The target is a bacterial 5-aminopentanamidase.

Target sequence: MLYLTRIHPQPPAPGTGVRLAIYQNQGGPIGNAEAIAYYLAKMEEAIQGANGFGAQLISFAELYLTGYALSPQEVHQLAIARDGETMAQVGQLAQKYQMAIICPYPEKAIIDGETHYYDSINLFDDQGELLKTYRKTHLWGPDESKIYSRGHRHKEEGKAFTVHQVNGFPIGLLNCYEAEFAELTRILALRGAKLVIIPTAADIWTLLSTGERTKIPYPDVSQNVIPVRALENHIFVAYCNRAGGETRLNAQGEMVLVGEYLGNSVIAGPHGDLLLHPRNEESLLIADCVSADYVSLHPEQTNYLVDRQSNLYGSLASKLT

Starting minibinder sequence: EPTLSIDGGYLDFEYESDDPAEANEAFAEALAEVIEELRDDGEDDEEDVERFEEMRKRPKKAA

This is the structural model for those sequences.
Amino acid sequence: MLYLTRIHPQPPAPGTGVRLAIYQNQGGPIGNAEAIAYYLAKMEEAIQGANGFGAQLISFAELYLTGYALSPQEVHQLAIARDGETMAQVGQLAQKYQMAIICPYPEKAIIDGETHYYDSINLFDDQGELLKTYRKTHLWGPDESKIYSRGHRHKEEGKAFTVHQVNGFPIGLLNCYEAEFAELTRILALRGAKLVIIPTAADIWTLLSTGERTKIPYPDVSQNVIPVRALENHIFVAYCNRAGGETRLNAQGEMVLVGEYLGNSVIAGPHGDLLLHPRNEESLLIADCVSADYVSLHPEQTNYLVDRQSNLYGSLASKLT
Amino acid sequence: EPTLSIDGGYLDFEYESDDPAEANEAFAEALAEVIEELRDDGEDDEEDVERFEEMRKRPKKAA
Repeated sequence: MLYLTRIHPQPPAPGTGVRLAIYQNQGGPIGNAEAIAYYLAKMEEAIQGANGFGAQLISFAELYLTGYALSPQEVHQLAIARDGETMAQVGQLAQKYQMAIICPYPEKAIIDGETHYYDSINLFDDQGELLKTYRKTHLWGPDESKIYSRGHRHKEEGKAFTVHQVNGFPIGLLNCYEAEFAELTRILALRGAKLVIIPTAADIWTLLSTGERTKIPYPDVSQNVIPVRALENHIFVAYCNRAGGETRLNAQGEMVLVGEYLGNSVIAGPHGDLLLHPRNEESLLIADCVSADYVSLHPEQTNYLVDRQSNLYGSLASKLT
Repeated sequence: EPTLSIDGGYLDFEYESDDPAEANEAFAEALAEVIEELRDDGEDDEEDVERFEEMRKRPKKAA
């Protein structure tokens, strides 16, 4: 595994920033309970490494605990309760290492007597307490929509884009495709987030629901979108992907490649700068996200968040028809 | 083959290992070498060396 850091001699003081680790994991086996045990073991190894560098927060890729490329049947079999035994183990890791954890997973939930599946993220604090379960609101394509419900609907809409303190530093959560909606990062920034963390599962050549790969590469979100989200809001934005491929046993007992990921995880600063150089291999990226390291480049007290004329933005709430 | 450099008050480190303890030891050794080189150059004083060693244990605002 590659270790990459851009850190100060001391971890950020409470309220000034956070030492963030993002684990760009190597894709592995999926589709059974043994895979979950494998990803939990790799989670502890990544936390041990990050702890030796004084990380205060660690994030993992979208649907980390099971892998991304599960079939609908596999999700129904392997999905995890937000506060069950598996998540208790994750909370115990957070407490053991005194490190906050962002843990993406397929969630199984019973709401009003109905079973729902979510593309979820649990945030544990450094005492092992569950602060938030974030449920992806903007699902990617027909495959996710066939498997997962949209999160935070109806009476829970006010809980979608919340800000939480880690080391006294305000963070927000989005998930994969949600990075590509400028409105969402802006909402979190307006609510006081200074770091937004976005677990993902991104590739270059998308496998369509038809079984064909795209002939035109998917937009390079890590290089062309994440820096812009950080710049336009004057905040840190982290994009945590996996590397390599995911595999499953087919009916013939053969390991088949079912997911292939770009890597290229990034942490972008308030000036749209990349704090660490992107890699396409298994990596632990550790950077200090400290607000005071970034003075505003805007003269005359200009400020993107203050200078908004929101009374003119009514069309942002409109649907295309 | 660990690399450690100082850039704008940051410690930029790169190392490859399958063992977290080895990676942490390599960082500690590389940092000790950088501190020793600062002492040997004569461009650094006791205050700067002391700052790097103490600041690893107690957070403060960087830069």

All structures and effects described here were computed from models of the binding interface, and none was measured.

The first design combined P20E, F52K and A62F. Binder P20, in the first helix, lay against target Q48 and G49, while in the second helix F52 rested on target P9 and A62 grazed target D293. The predicted effect was strongly negative. No reliable binding pose emerged; placing charges at two nonpolar contacts may have been costly, but the substitutions could not be separated.

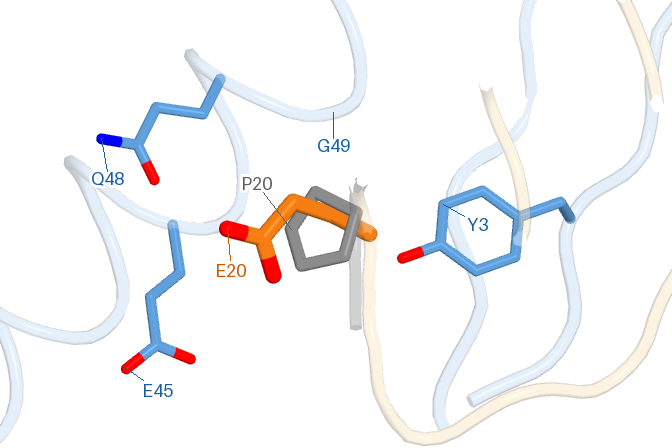
P20E near target Y3, E45, Q48 and G49, with the old side chain gray, the new one orange and target residues blue. In every panel, a dashed line is a polar contact in that particular model; a bond that most other predictions lack is treated as absent in the text.

Next came N24D, F27H and A62E. In the first helix, N24 had touched target G52 and F27 target F53, while A62 lay near target D293. This design ranked worse than the start. D24 only brushed target G52, H27 still met target F53, and E62 grazed target N51. A more polar helix face probably suited this glycine and phenylalanine patch less well.

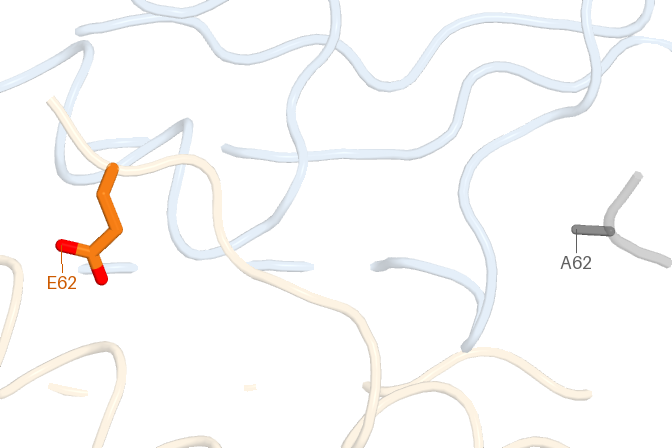
A62E, with the old binder superimposed on the new pose and no target residue close enough to draw.

F13L, E16S and S17H all fell in the binder's second strand, which paired with the target's N-terminal strand. F13 had bonded to the backbone of target T5 and touched T5 and F53, E16 sat near the like-charged target E281, and S17 paired with target M1. The set was predicted to impair binding greatly. Pairing survived, and L13 kept the same partners, but binder D18 lost its hydrogen bond to target M1. The contacts hardly explained so large a drop.

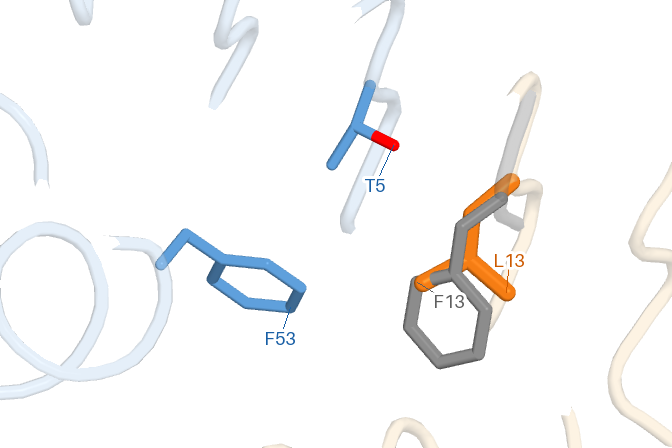
F13L beside target T5 and F53.

L11R was tried with K60Q. L11 had paired with target I7 and leaned on target P9, whereas K60 had no lasting partner. The design ranked far worse and could not be placed on the target with confidence. A charge beside the nonpolar proline is a plausible cause.

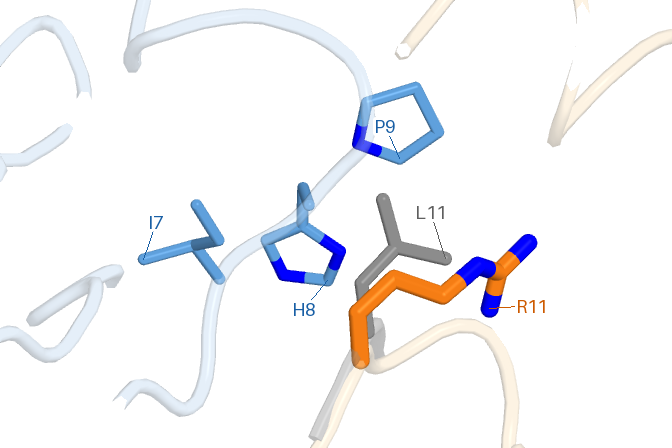
L11R beside target I7, H8 and P9.

Another design joined L11E, S17K and N24A, at positions that had contacted target I7 and P9, M1, and G52, respectively. It was computed to be highly unfavorable, again without a trustworthy pose. Both charges had now fared badly at binder position 11, though always alongside other substitutions.

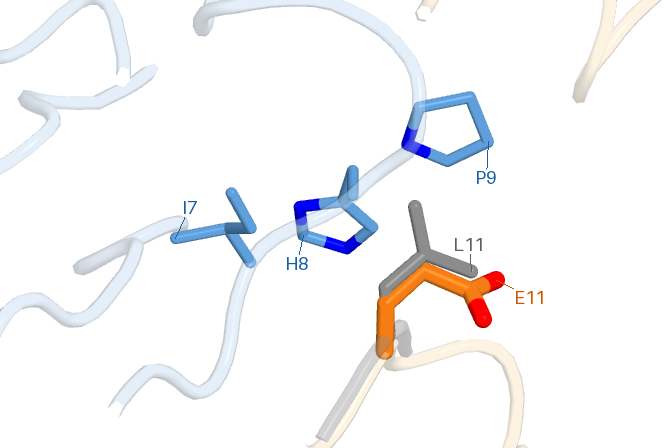
L11E beside target I7, H8 and P9.

L11A shortened the same leucine over target P9, and E54Y replaced a second-helix glutamate that skimmed target Q10. The pair was predicted to be harmless but no help, so the start remained the working design. A11 kept its pairing with target I7, Y54 lay against target P9 and Q10, and binder M55 reached target H8. Position 11 apparently tolerated a small neutral residue, although the tyrosine may have compensated.

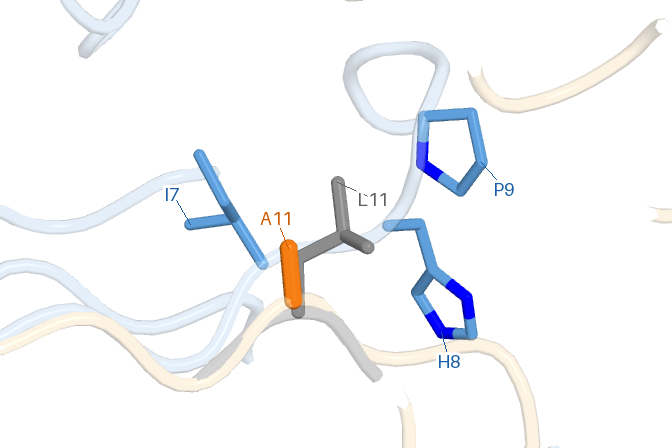
L11A beside target I7, H8 and P9.

D12V and R56Y followed. D12 had formed a salt bridge with target R6, and R56 had touched target P9 and hydrogen-bonded to Q10 through the backbone. The ranking hardly moved. V12 only grazed target T5 and R6, Y56 made no persistent contact, and binder D7 also lost its salt bridge to R6, suggesting that these ion pairs contributed little.

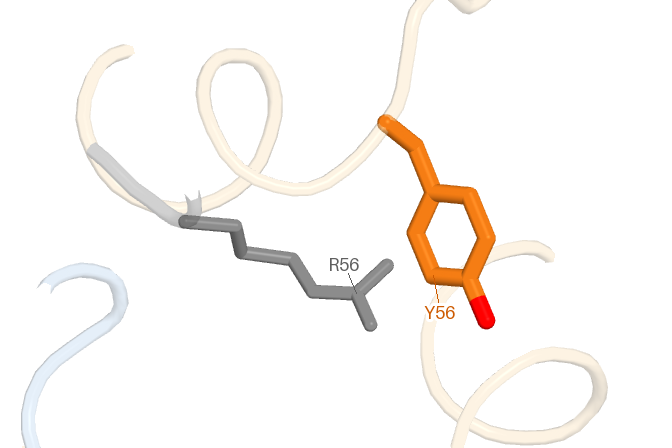
R56Y, with the old binder overlaid on the new pose and no target residue near enough to show.

E16Y replaced the glutamate near target E281, and F27I the ring against target F53. Together they were predicted to be harmful. Yet Y16 touched target L2 and hydrogen-bonded to E281, and I27 still reached target F53. The contacts gave no clear explanation, though β-branched isoleucine may have fitted the helix poorly.

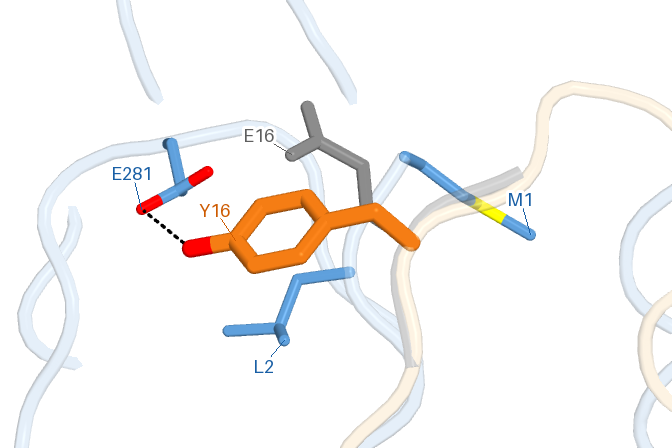
E16Y with target M1, L2 and E281.

D12Y and S17A altered the strand residues that bridged to target R6 and paired with target M1. This combination was predicted to improve binding and became the working design. Y12 lay along target R6, and A17 kept its pairing while gaining contact with target Y3. Binder Y10 added hydrogen bonds to target R6 and H8, although D7 again lost its salt bridge. A ring can cover an arginine's long side chain and a methyl group can nestle against a tyrosine, so either substitution may have helped.

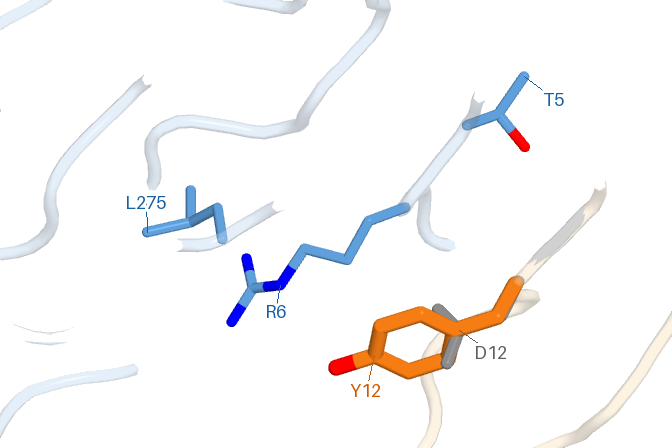
D12Y with target T5, R6 and L275.

Onto this background went P20V, N24Y and R51Q. P20 had rested on target E45, Q48 and G49, N24 on target G52, and R51 on target P9. The predicted effect was positive, and all three were carried forward. V20 stayed against target Q48 and G49 and gained a backbone hydrogen bond to Y3. Both Y24 and binder A23 met target F53, while Q51 remained on target P9. Fuller coverage of the target helix seems the likeliest reason.

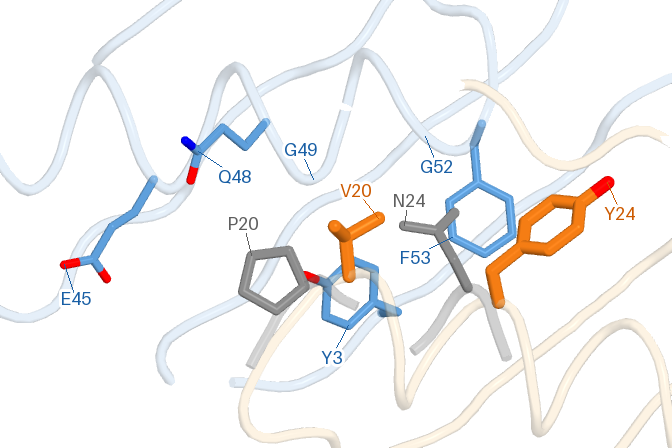
P20V and N24Y facing target Y3, E45, Q48, G49, G52 and F53.

Y10H, F13T and K60R were then introduced. Y10 had spread across target R6, I7, H8, D288 and D293, hydrogen-bonding to the last; F13 had touched target F53, and K60 target G54. The result ranked far below the working design. H10 made hydrogen bonds but no longer covered target I7 or D288, T13 bonded to target T5 but left F53, and R60 lost touch with the target. Polar contacts apparently could not replace the larger rings.

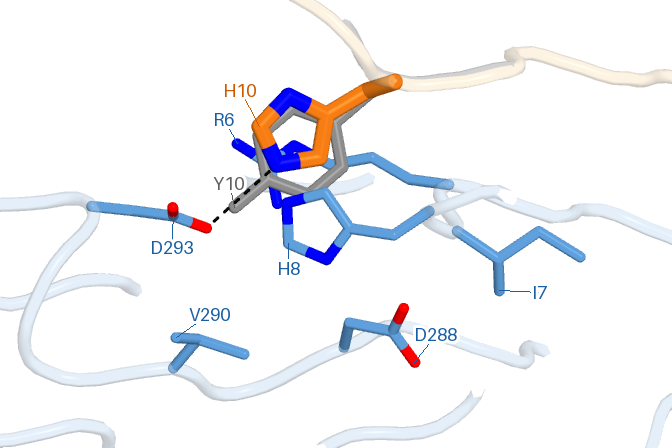
Y10H among target R6, I7, H8, D288, V290 and D293.

E14A, A23P and F27L came together. E14 had lain over target L2 and L4 with a salt bridge to R279, A23 against target Y3 and F53, and F27 against F53. The computed effect was essentially neutral, and the working design stayed. A14 merely brushed target Y3 and L4, while P23 and L27 kept their partners. This salt bridge also looked dispensable, and position 27 evidently did not require a ring.

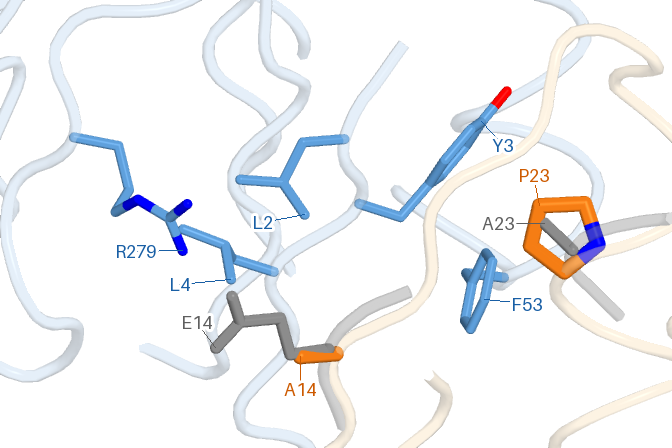
E14A and A23P with target L2, Y3, L4, F53 and R279.

In the second helix, F52L, P59V and A62L changed a residue on target P9, one without a regular partner, and one skimming target N51. They were computed to be favorable and entered the working design. L52 stayed on target P9, and V59 and L62 only lightly touched the target around G52. Binder L11 and F13 gained backbone hydrogen bonds to target T5, though A23 and Y24 lost contact with target F53. The benefit may have been indirect, through better seating of the strand.

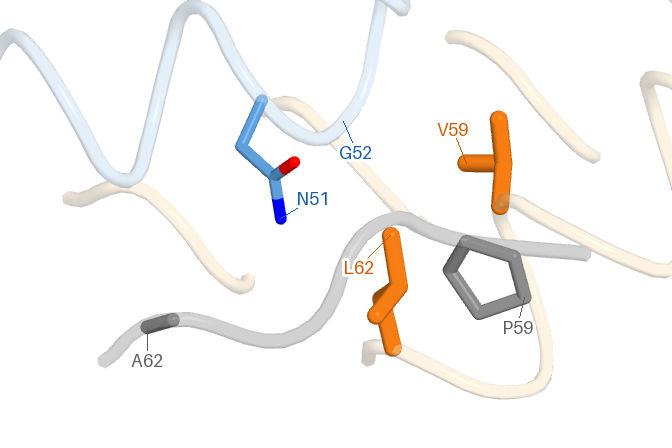
P59V and A62L near target N51 and G52, with the old binder superimposed on the new pose.

Y15V and Q51T changed a strand residue paired with target Y3 and a helix residue now against target Q10. The design ranked about level and was not kept. V15 retained the pairing and added side-chain contact with target Y3, and T51 touched target P9 and Q10. Binder E14 lost target L2 and R58 its hydrogen bond to target N51, so gains and losses perhaps cancelled.

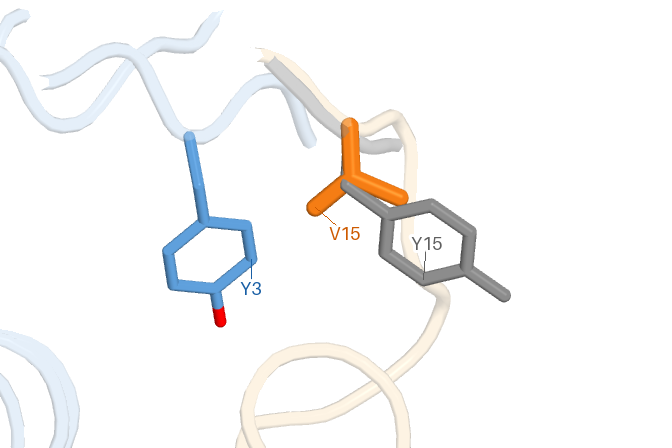
Y15V beside target Y3.

The best design overall carried D12Y, S17A, P20V, N24Y, R51Q, F52L, P59V and A62L. It ranked far better than the start, with a confidently predicted interface.

Final sequence: EPTLSIDGGYLYFEYEADDVAEAYEAFAEALAEVIEELRDDGEDDEEDVEQLEEMRKRVKKLA

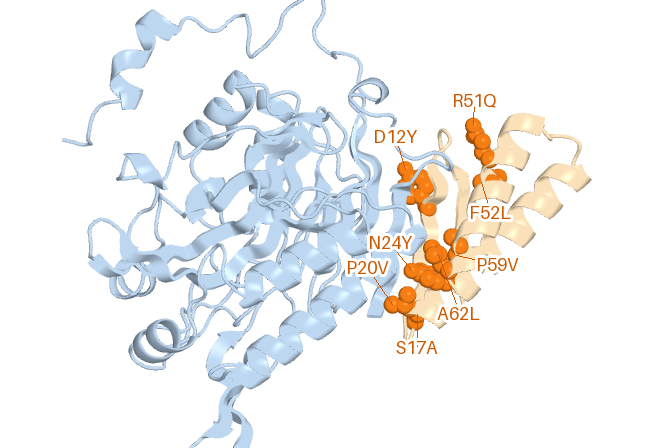
The final complex, with the target pale blue, the binder pale orange and side chains that differ from the start as orange spheres.

For this target, the predictions favor a binder strand whose positions 11, 13, 15 and 17 pair with target I7, T5, Y3 and M1. They favor large aromatic residues at binder position 10, across target R6 to H8 and D293, at 12, along target R6, and at 13, against target F53. Position 11 appears to need a neutral side chain and position 17 a small one.

In the binder's helices, the models prefer valine at 20 and tyrosine at 24 over target Q48 to G52, phenylalanine or leucine at 27 against target F53, and leucine at 52 on target P9. Salt bridges to target R6 and R279 seem optional. The predictions argue against charges at binder positions 11, 17, 20, 24 and 52, and against shrinking the rings at 10 and 13. Because every design combined substitutions, each of these preferences remains an inference.